Client: Which surface of the target does the binder cover? The target is the HTH-type transcriptional repressor KstR, and I start from a 71-residue minibinder.

Target sequence: MNKTVTSREAILAASQKLVMEKGLQAVNMRTVASVCGVAVGSVYNYFPSKAELLTATVENVWREIFHMPEGSVQFLNFADSVAWVYERIQKGSKQYPGFFTLHSMSFAAGEKETGRLKMEQYFDHMKTELCRVLKMDQCVNPEAFNDKLTPRSFVDLVFTNITSSLLEEKRDCSALIEIIKRVIY

Starting binder: DDDDDDDDDDDDNDEEEEEVFALIAGAILTFILASLLRGRGDENVEEEDKEFRERLTAFVEELLEEAEKRQ

Consultant: A mostly helical surface, with hydrophobic residues such as W62, F66, Y122 and M126 among charged ones such as E59 and E129. The binder's first helix makes most of the contacts, with its second alongside. Every structure and outcome here is a computed prediction, not a laboratory measurement.

Client: Taking that binder as the baseline, what does A22S+V60R do?

Consultant: The predicted effect is strongly negative. In the first helix, A22 rests against the target's H103 and F107; in the second, V60 meets the target's A51. The variant has no reliable pose, so neither change can be singled out.

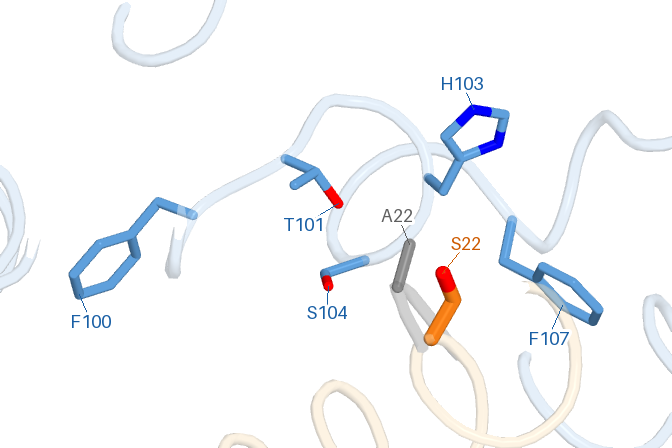
A22S near the target's H103, S104 and F107, with the old side chain gray, the new one orange and target residues blue. These views use one predicted model apiece and draw its polar contacts as dashes; only those that persist from model to model count as bonds in the text.

Client: What about L29F, in the first helix?

Consultant: The predicted effect is neutral. The ring keeps leucine's contacts with the target's W62 and F66 and adds I89 and M105. There seems to be room for it, but the extra contacts bring no advantage.

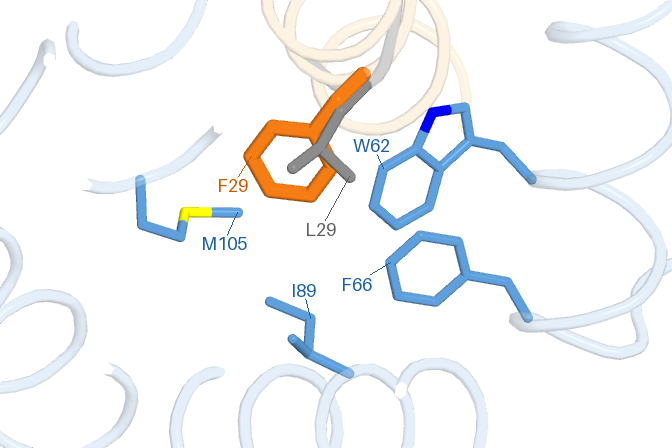
L29F with the target's W62, F66, I89 and M105.

Client: And A22R?

Consultant: Here the predicted effect is negative. Arginine lies against the target's T101 and S104, giving up alanine's contacts with H103 and F107 and its backbone hydrogen bond to S104. A long, charged side chain probably fits poorly so close to the target.

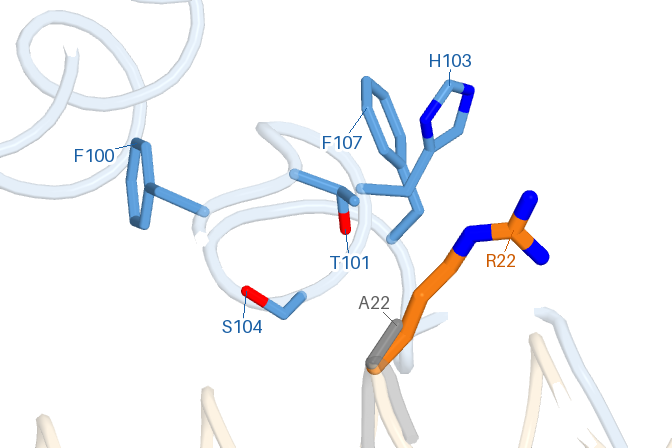
A22R near the target's T101, H103, S104 and F107.

Client: How does T30V fare?

Consultant: Its predicted effect is negative. Both side chains touch the target's Y122, F123 and M126. Valine replaces a hydroxyl with a methyl, but the contacts do not explain why that hurts.

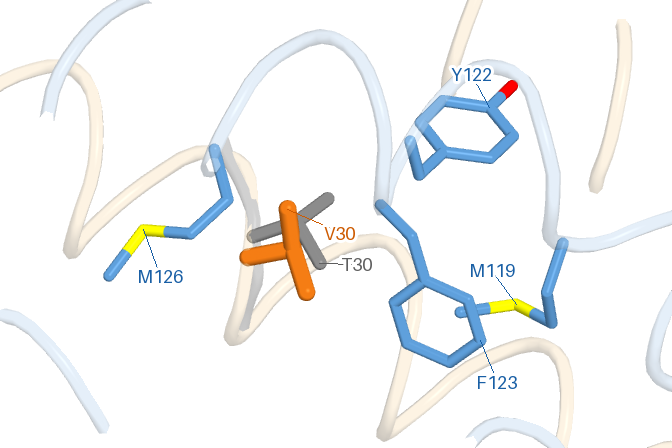
T30V with the target's Y122, F123 and M126.

Client: What happens with R53Q+L56V, in the second helix?

Consultant: The predicted effect is negative, and large. The salt bridge from R53 to the target's E59 becomes a hydrogen bond, while V56 still touches the target's Y122, as leucine does. Losing the charge pair may matter, though the shorter valine could contribute.

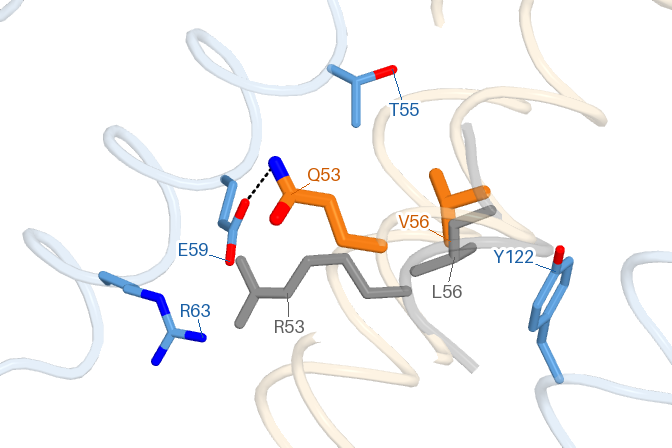
R53Q+L56V with the target's T55, E59, R63 and Y122.

Client: And E18Q+R53H?

Consultant: That trial has a negative predicted effect. Position 18 loses its contact with the target's F100. Histidine touches and hydrogen-bonds to the target's E59, but forms no salt bridge. This again suggests a role for arginine's charge, without isolating it.

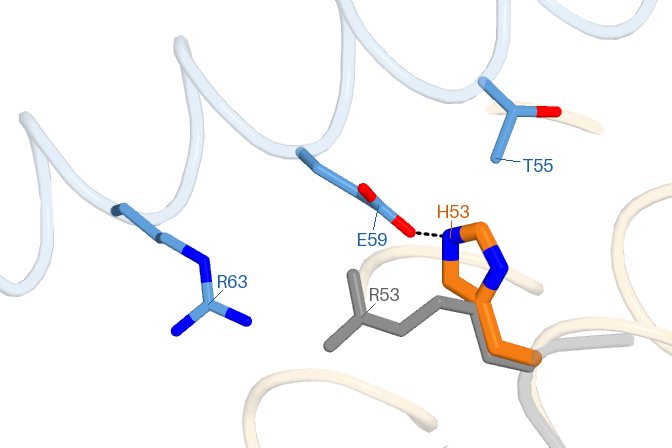
R53H with the target's T55, E59 and R63.

Client: What comes of E19L+L29F?

Consultant: The predicted effect is essentially nil. F29 makes the same contacts as it does alone. E19 touches the target's F107, whereas leucine finds no lasting partner, so that contact appears dispensable.

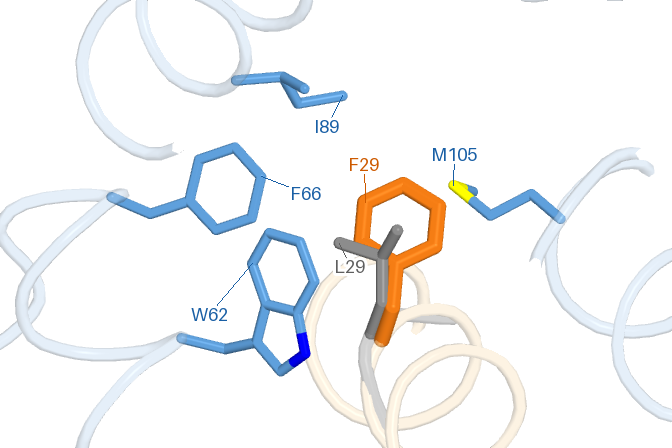
L29F with the target's W62, F66, I89 and M105.

Client: What about A22G+A25I?

Consultant: The predicted effect is positive, and this becomes the baseline. Isoleucine keeps alanine's contact with the target's F99 and its backbone hydrogen bond to W62, and adds packing against L24, W62 and S104. Glycine only grazes the target's H103 and S104. I25 plausibly fills hydrophobic space while G22 makes room, but their shares are unknown.

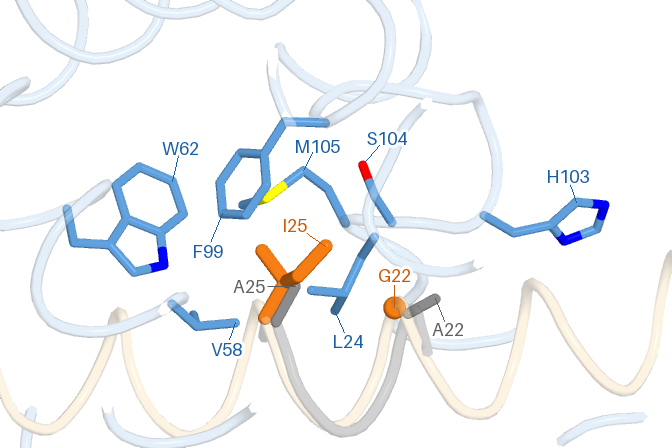
A25I+A22G with the target's L24, W62, F99, H103 and S104.

Client: On that baseline, what does E19R+L29F do?

Consultant: It has a positive predicted effect, and both changes are carried forward. E19 only brushes the target's H103 and K112; arginine lies against H103 and forms a salt bridge with E111, despite the like charge of K112 nearby. F29 extends leucine's contacts with the target's W62, F66 and I89 to M105, F123 and F159. Since L29F is neutral earlier, the charge reversal is a tempting explanation, but the ring also reaches more residues on this baseline.

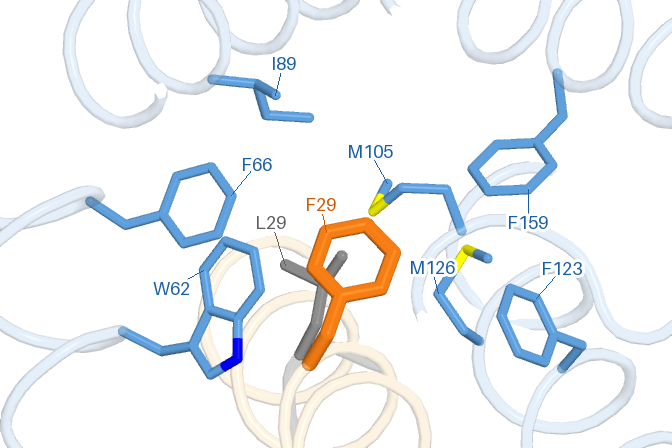
L29F with the target's W62, F66, I89, M105, F123 and F159.

Client: And L64A, in the second helix?

Consultant: For this change, the predicted effect is negative. Leucine covers the target's K50, A51 and L54, while alanine holds no steady contact. The binder's T57 also loses the target's A51. Leucine's reach probably helps seat this helix.

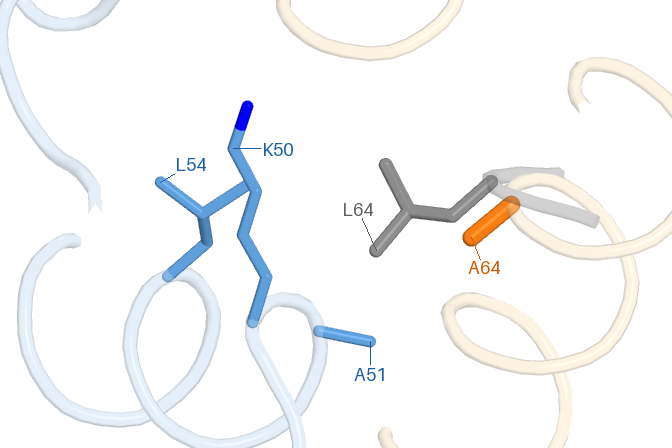
L64A with the target's K50, A51 and L54.

Client: How does I28H+R53Y turn out?

Consultant: The predicted effect is sharply negative. Histidine keeps isoleucine's neighbours on the target, T55, V58, E59 and W62, and hydrogen-bonds to the T55 backbone. Tyrosine touches T55 but abandons the E59 salt bridge, and the binder's I32 loses E59 too. A polar ring in a partly hydrophobic site, the lost charge, or both could be responsible.

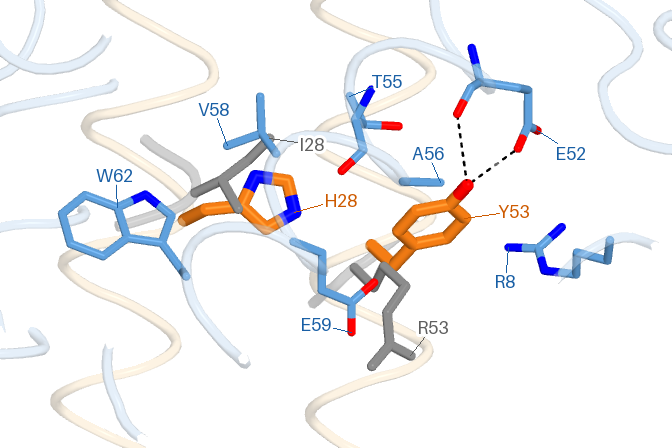
I28H+R53Y with the target's T55, V58, E59 and W62.

Client: What about L36I+E66D?

Consultant: The predicted effect is negligible. Position 36 stays against the target's F66 and W84, trading M68 for F75, so either hydrophobic shape seems acceptable. Neither acid at binder position 66 has a stable partner in this comparison.

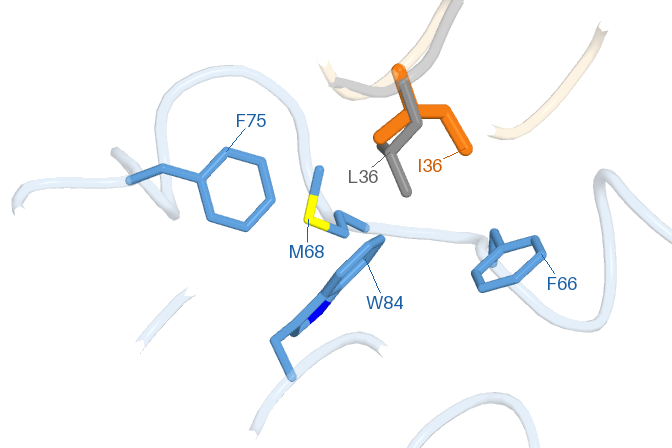
L36I with the target's F66, M68, F75 and W84.

Client: And L23F, in the first helix?

Consultant: Its predicted effect is positive, so it joins the baseline. Leucine touches the target's E111 and M119; phenylalanine lies across G115, K118, M119 and Y122. The binder's I24 also gains the target's L54 and T55, although a few contacts elsewhere disappear. The broad ring likely suits the space beside the target's glycine and tyrosine, and this change earns the credit alone.

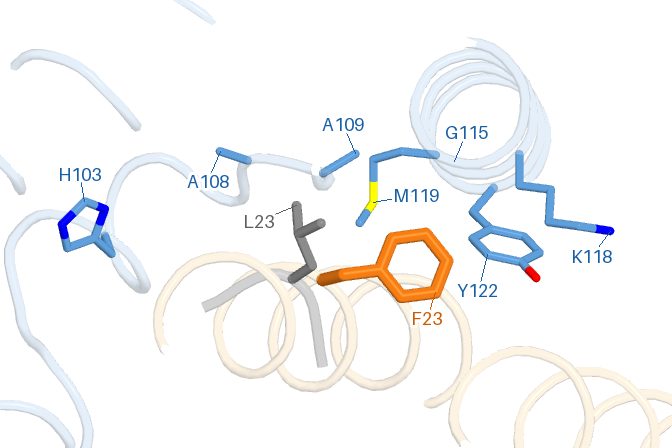
L23F with the target's G115, K118, M119 and Y122.

Client: What does D3E+L36A do?

Consultant: The predicted effect is roughly neutral. Position 3, in a loop, has no steady target contact either way. Alanine keeps the target's W84 but drops F66, M68 and V73. The binder's L33 picks up F66, which may compensate.

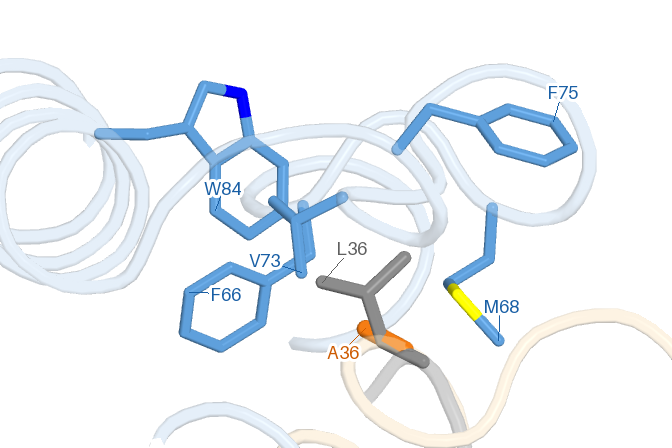
L36A with the target's F66, M68, V73 and W84.

Client: And I28L+I32V?

Consultant: Again the predicted effect is neutral. L28 keeps the target's T55, V58 and E59 but loses W62; V32 keeps W62 and R63 but loses E59 and F66. Similar aliphatic side chains appear to be tolerated here, and the baseline stands.

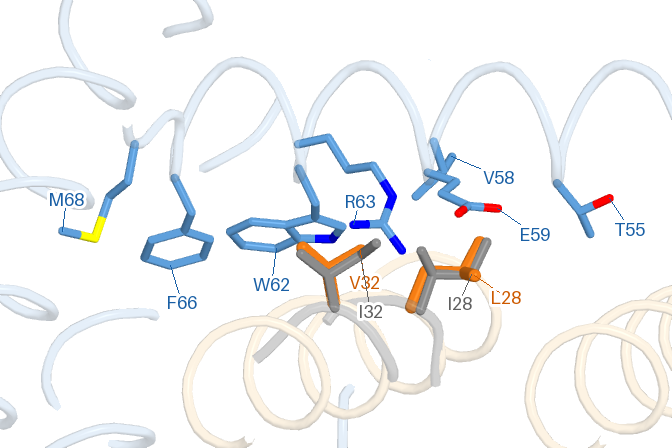
I32V+I28L with the target's V58, E59, W62, R63 and F66.

Client: Which design is best overall?

Consultant: The one carrying E19R+A22G+L23F+A25I+L29F. Its predicted interface is confident, and it comes out far ahead of the start.

Final binder: DDDDDDDDDDDDNDEEEERVFGFIIGAIFTFILASLLRGRGDENVEEEDKEFRERLTAFVEELLEEAEKRQ

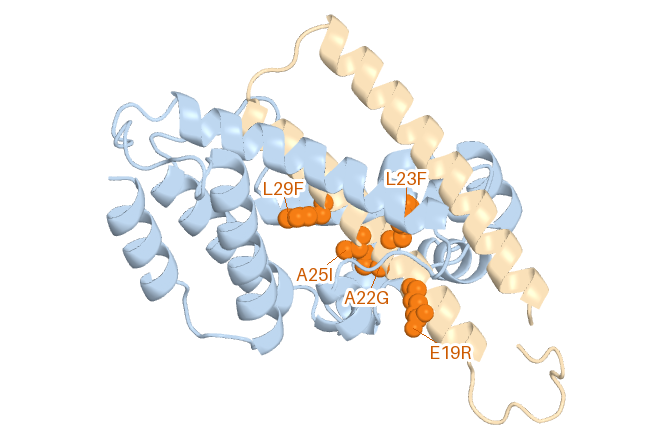
The whole final complex, with the target pale blue, the binder pale orange and side chains that differ from the start as orange spheres.

Client: So what does this target want from a binder?

Consultant: The predictions favor a hydrophobic face on the first helix: an aromatic ring at 23 against the target's M119 and Y122, with I25 and F29 around the target's W62, though those two help only in paired changes. Aliphatic residues suit binder positions 28 and 32, threonine is preferred to valine at 30, and 36 tolerates a smaller side chain. In the second helix, leucine at 64 covers the target's K50 and A51.

They also favor arginines at 19 and 53, facing the target's E111 and E59, again on evidence from paired changes. Keep 22 small, and avoid arginine there or alanine at 64. Be wary of A22S+V60R, of histidine at 28, and of any replacement that gives up the salt bridge from R53.